# Designing a minibinder against a Secernin-3-like protein

The binder covered a largely nonpolar surface of a Secernin-3-like protein from Euteleostomi: strands rich in aromatic and aliphatic side chains, bordered by helices and loops with scattered charges. The starting minibinder laid three helices across it. All structures and binding effects described here came from computation, and none is an experimental finding.

Target sequence: MHMYLMVLKIISLGNITFETMMEILRDKPSGINMEGEFLTTASMVSVLPQDSSLPCIHFFTGTPDPERSIFKPFIFVPHISQLLDTSSPTFELEDPVKKKTHFKPDRRHPLYQKHQQALEVGDHNKEKAKTMLDNMRKLEKELLKKMESILQNKHLDVDEIVNLFPQCTKDEIRIYKSNISS

Starting binder: SRAARAAEIPARYFGLPRRVPSRDGVRRQVRRQMEKIEAALRRRGLRLTPAEREAMRRGMAEVLSGARARR

A model of the two together, with the target as the first chain:
Amino acid sequence: MHMYLMVLKIISLGNITFETMMEILRDKPSGINMEGEFLTTASMVSVLPQDSSLPCIHFFTGTPDPERSIFKPFIFVPHISQLLDTSSPTFELEDPVKKKTHFKPDRRHPLYQKHQQALEVGDHNKEKAKTMLDNMRKLEKELLKKMESILQNKHLDVDEIVNLFPQCTKDEIRIYKSNISS
Amino acid sequence: SRAARAAEIPARYFGLPRRVPSRDGVRRQVRRQMEKIEAALRRRGLRLTPAEREAMRRGMAEVLSGARARR
């Protein structure tokens, strides 16, 4: 199985916002989600400030099909790679490996599997699909507000930044589990 | 570069597999995506200035090339 990361990058643009770019990635007539040389496994929108002292912000889905995914904010600060690695092993160890797997590697985060299971439920139940999508859009909006709150602080709180992306992912998985169970 | 690491860190967090594209593959993908983005913006009544377009093109190439630089 060959999977590729599809990435669209946005440098700080005048009247074009990162929300506009998310809409473009979700736009079926554009053909952007369709296959090319890279199979899409995730989507990303990036805000790269011209002022290099400002943090880059990346909105990453971690799941295919951007119309039915959440763009999760990731604030890129110095040493984030190291700090994030410390936060992530808990997710890998507890839930996905124990249950079963159709995946060959056992170190994948459970997000992909839960996302696919929830989409399959929705494919057979339009009411559940609509409810889940509505909840996903509400969550995405809330996550953007949380990100903006963190960035408005005069002194960036590293703990809030490091925990934002994992917490967003946890909240997203809750939506999928609820859809699967109901 | 900062742009290249931007994609790699969250992809690694989720354990997403990545294939390393060739240099020509990066160029083709950037060209195709830019064409589709500009068409979608035009349908929405928006346009990139030449400076914005070049900045977006360069940023995309950096991110895709960073995926190529993995060991």

Every mutation was made in the binder, on the running best, and each mutant was compared with that design.

## Helix 1 and the helix 3 region

The first mutant combined R2Y and R5Q in helix 1, where the arginines lay against target Cys56 and Phe76, respectively. Predicted binding was about unchanged. Binder Tyr2 took up Phe76 as Gln5 nearly let go, so one contact may simply have replaced another.

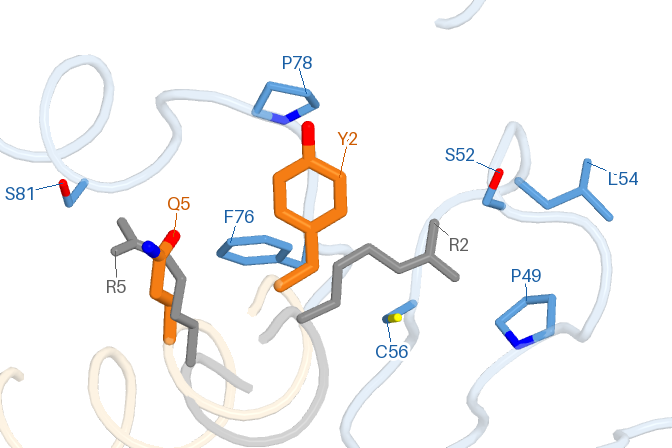
R2Y and R5Q near target Cys56 and Phe76, with old side chains gray, new ones orange and target residues blue. Here and below, any dashes link polar atoms that lie close in one sampled model; only those that persist from model to model count as bonds in the text.

L48F replaced a leucine that rested on target Ile16 from the loop before helix 3. It was predicted to be harmless but brought no gain. The ring met the same isoleucine, which seemed to accept either nonpolar partner.

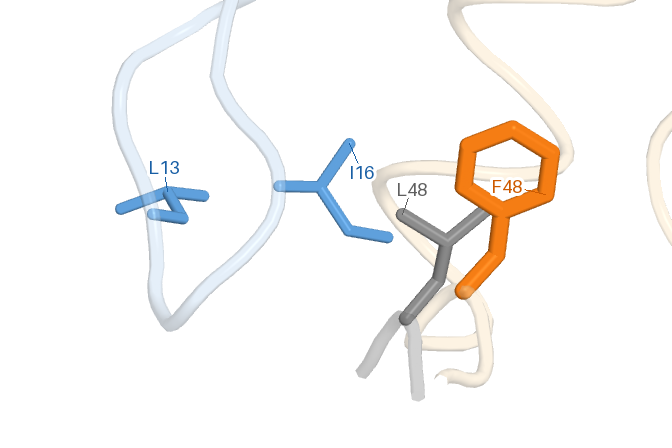
L48F with target Leu13 and Ile16.

In helix 3, E52L and M60I replaced a glutamate grazing target Leu13 and Gly14 and a methionine packed against target Leu8. The predicted effect was neutral. The binder shifted, and neither new side chain made more than glancing contact, probably too little to reward the added greasiness.

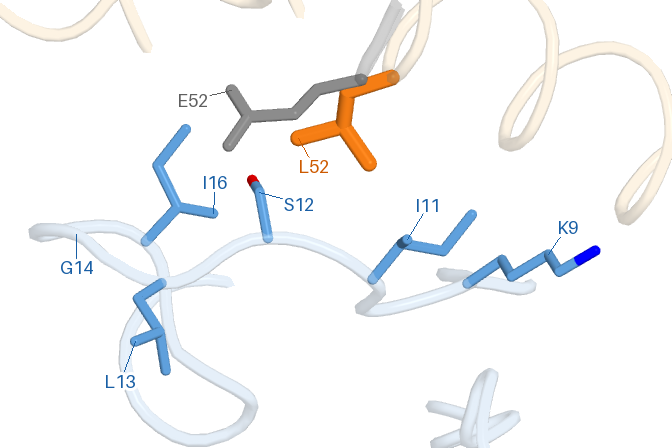
E52L near target Lys9, Ile11 and Ile16.

## The faces of helices 1 and 2

A7R and Q33R came next. Binder Ala7 sat against target Leu5 and Met44, while binder Gln33 brushed target Met6, Val7 and Leu8. The pair was expected to hurt, and the starting design stayed. The binder docked differently, with Arg33 on target Met6 and Arg7 lacking a steady partner. A long, charged side chain may not have fitted the alanine's nonpolar site, though neither mutation was tested alone.

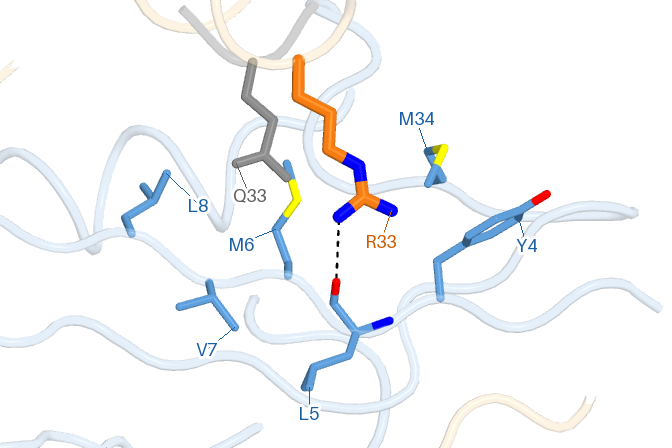
Q33R beside target Met6, Val7 and Leu8.

I37A shortened a helix 2 residue that touched target Leu8 and Met21. Predicted binding stayed much the same. The alanine only skimmed target Ile24 and Ile32, suggesting that the isoleucine's packing had been dispensable.

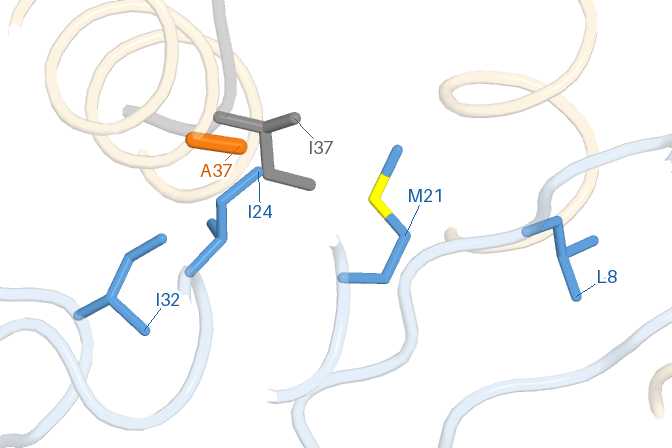
I37A among target Leu8, Met21, Ile24 and Ile32.

Y13K replaced a helix 1 ring that lay against target Ser88, His109, Phe165 and Pro166. This mutant was predicted to be harmful and was dropped. The lysine turned to target Phe91, the binder shifted, and its Phe14 lost a backbone hydrogen bond to target His109. The ring had probably both covered this patch and held its neighbour in place.

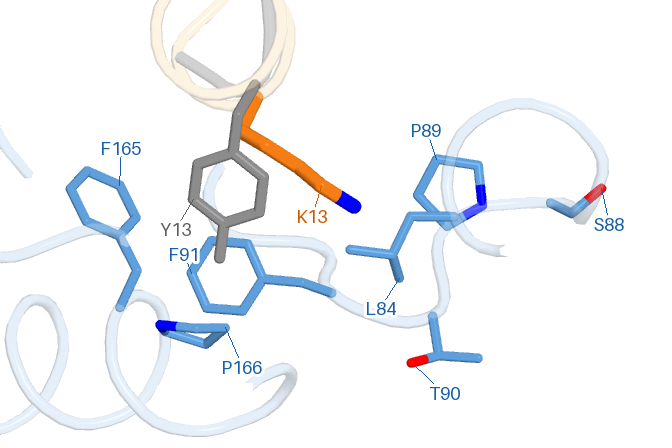
Y13K near target Phe91, Phe165 and Pro166.

Another mutant carried F14M, L41K and M60L. Binder Phe14 nestled among target Phe60, Gly62, Lys72, His109, Leu111, Phe165 and Thr169; binder Leu41 touched target Ile16 and Ile24, and binder Met60 touched target Leu8. Predicted binding was greatly reduced, so none was kept. Met14 lost Gly62 and Lys72, Lys41 brought a charge to the same isoleucines, and Leu60 made only faint contact. Poorer pocket filling and a misplaced charge were both plausible causes, but could not be separated.

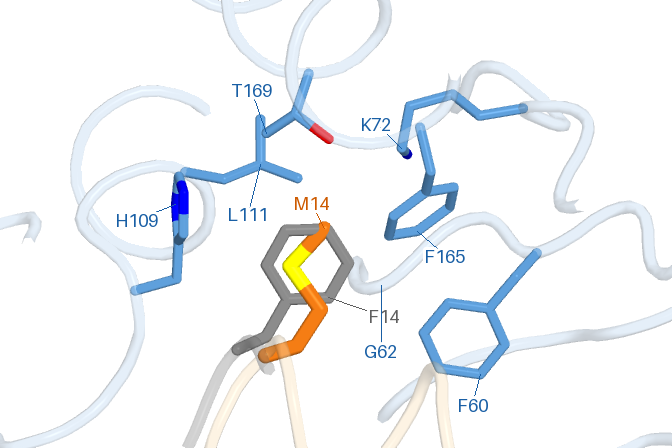
F14M among target Phe60, His109, Leu111 and Phe165.

Y13N was paired with K36A, removing the tyrosine from its patch around target Phe165 and a lysine that touched target Ile32 and hydrogen-bonded to the Gly31 backbone. The predicted effect was negative, and the running best stood. Ala36 kept only Ile32. Asn13 met target Phe91 and formed a backbone hydrogen bond to His109, while binder Phe14 lost its own. The resemblance to Y13K suggested that the missing ring mattered, although K36A may have contributed.

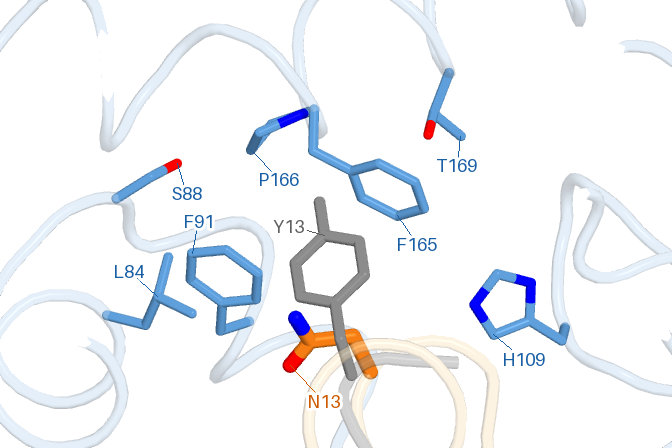
Y13N near target Phe91, His109 and Phe165.

A3V enlarged an alanine near the start of helix 1 that touched target Lys9. It was expected to help, and this mutant became the running best. The valine reached target Leu8 and Leu48, so its extra methyl groups likely covered nonpolar surface beyond the alanine's reach.

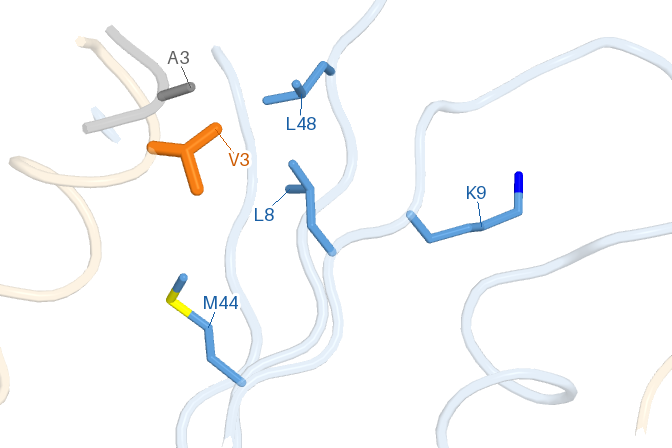
A3V with target Leu8, Lys9 and Leu48.

## The loops and the Ile16 patch

R19E and R47Y altered two loop arginines, one against target Met1 and the other just reaching target Ile16. Predicted binding hardly moved, and neither was retained. Glu19 grazed target Met3 and Tyr47 grazed target Asn15 and Ile16, as might be expected of positions on the rim.

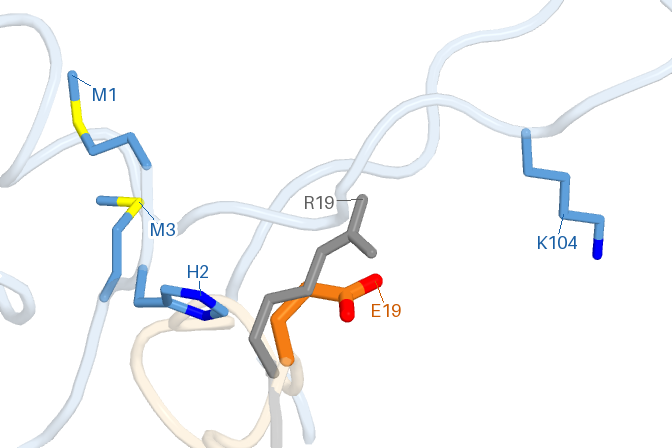
R19E near target Met1 and Met3.

L41Q put an amide in place of the helix 2 leucine on target Ile16 and Ile24. Predicted binding was reduced, and the mutation was discarded. The glutamine held no steady contact, and binder Leu46 also came off Ile16. This patch apparently wanted a nonpolar partner, consistent with the earlier mutant containing L41K.

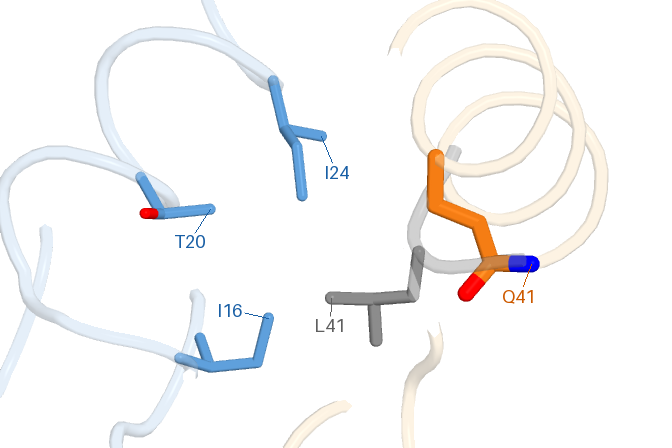
L41Q with target Ile16, Thr20 and Ile24.

## The aromatic patch and the Val7–Ile10 strand

P10I, Q29I and I37R were tried together. Binder Pro10 sat on target Phe60, Phe74 and Phe165, binder Gln29 on target Phe38, and binder Ile37 by now on target Val7. The set was predicted to be harmless, without displacing the running best. Ile10 kept the same rings, Ile29 moved to target Tyr4, and Arg37 added target Ile24. Contacts were also lost elsewhere, so gains and losses may have cancelled.

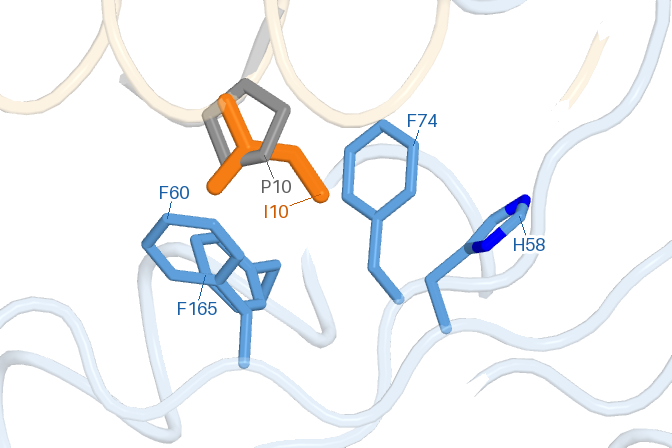
P10I among target Phe60, Phe74 and Phe165.

M60F enlarged a methionine that now only skimmed target Met6 and Val7. The predicted effect was negligible, and methionine stayed. The ring settled against target Val7 and Leu8, but the contacts did not explain why this earned nothing.

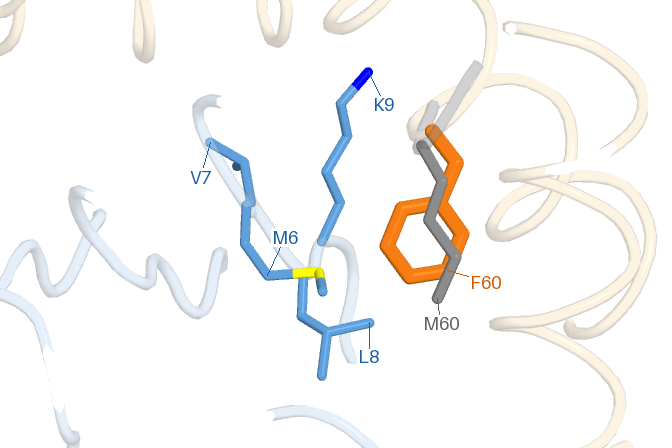
M60F beside target Met6, Val7 and Leu8.

P10L and L48F replaced the proline on target Phe60, Phe74 and Phe165 and the leucine now barely reaching target Ile16. Predicted binding was improved, and both passed into the running best. Leu10 met the same rings, while binder Phe48 restored packing on Ile16. Leucine may have fitted the aromatic patch better and suited the helix more than proline did. L48F alone had been neutral, but on an earlier design, so the credit remained uncertain.

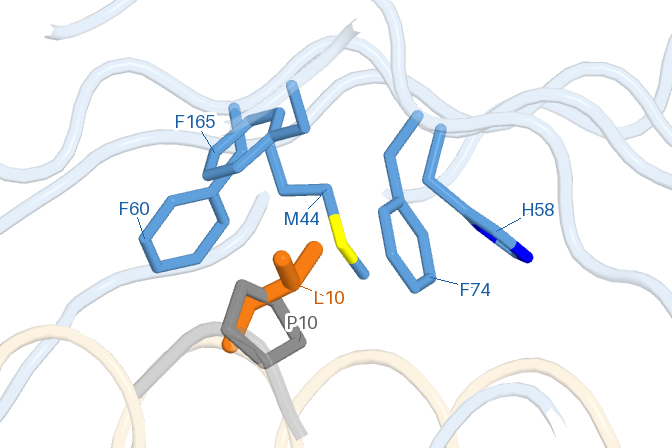
P10L among target Phe60, Phe74 and Phe165.

E52Q removed the charge from a glutamate that now formed a salt bridge with target Lys9. Predicted binding was essentially unchanged, and glutamate remained. The glutamine leaned on target Leu13 instead; the bridge was probably worth little, as is common for exposed ion pairs.

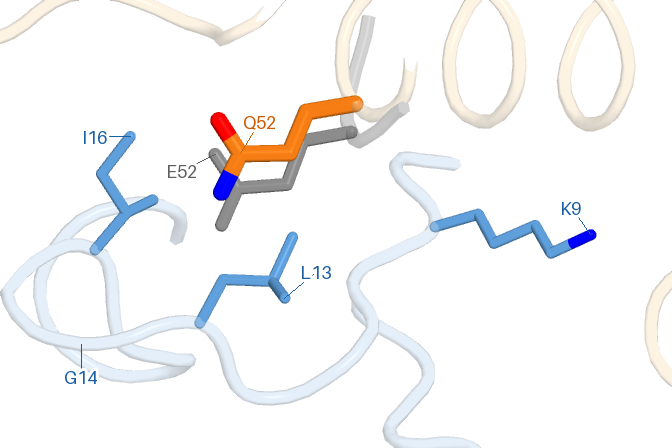
E52Q near target Lys9 and Leu13.

L41P and V63L changed the leucine on target Ile16 and Ile24 and a helix 3 valine on target Tyr4 and Met6. They were predicted to be very harmful and were not kept. Leu63 moved to target Leu5, and Pro41 had no steady partner. Proline could have both uncovered the isoleucines and distorted helix 2, though a share for V63L could not be excluded.

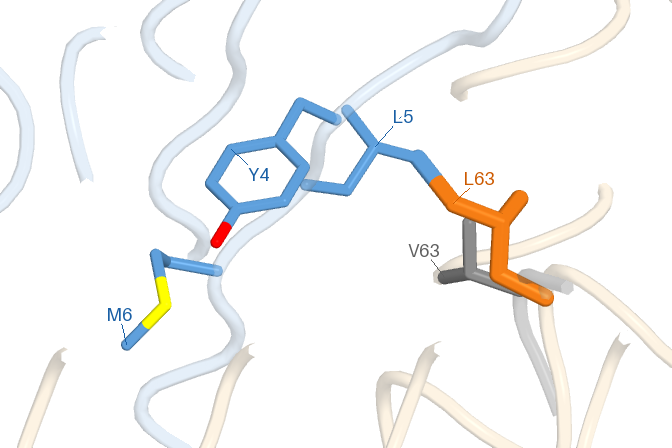
V63L near target Tyr4, Leu5 and Met6.

L16I, Q29R and M56Q replaced a loop leucine on target Phe60, a glutamine on target Phe38, and a helix 3 methionine along target Val7, Leu8 and Lys9. The predicted effect was positive, making this mutant the running best. Binder Ile16 added target Gly62, Arg29 lay against target Glu35, and Gln56 kept Leu8 while hydrogen-bonding to the Lys9 backbone. Closer packing, complementary charge and a satisfied strand backbone could each have helped, but none was isolated.

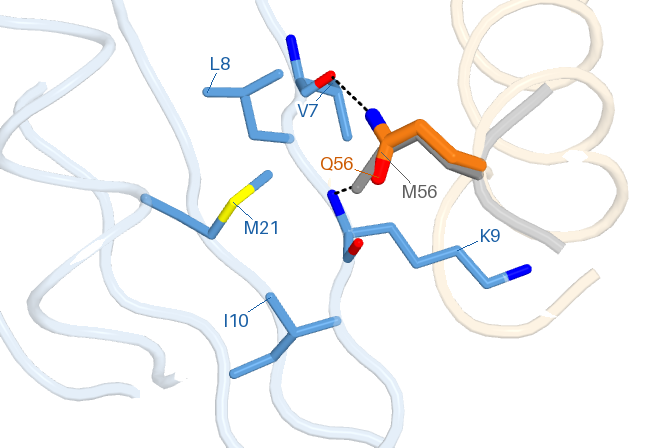
M56Q beside target Val7, Leu8 and Lys9.

## What the target wants from a binder

The best design overall carried A3V, P10L, L16I, Q29R, L48F and M56Q. Its predicted binding was far better than that of the starting design, and its interface was modelled with confidence.

Final binder: SRVARAAEILARYFGIPRRVPSRDGVRRRVRRQMEKIEAALRRRGLRFTPAEREAQRRGMAEVLSGARARR

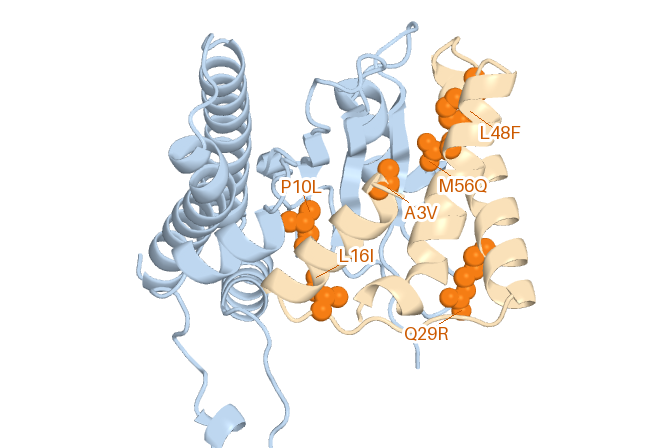
The final complex, with the target pale blue, the binder pale orange and side chains that differ from the start as orange spheres.

The predictions favored a nonpolar face on helix 1: valine at binder position 3 against target Leu48, and a tyrosine ring at 13 over target Phe165 and Pro166. Leucine at 10 and phenylalanine at 14 filled the site around target Phe60 and Phe165, although neither was varied alone. On helix 2, they favored leucine at 41 over target Ile16 and Ile24, with binder Phe48 alongside.

Polar groups in the best design had specific partners: binder Arg29 and Arg32 at target Glu35, binder Arg43 and Arg44 at target Asp27, and binder Gln56 at the target Lys9 backbone. Their individual worth was not established. Binder positions 2, 5, 19, 37, 47, 52 and 60 tolerated substitution. The predictions argued against polar or charged replacements at 13 and 41 and, less certainly, against proline at 41, methionine at 14 and arginine at 7.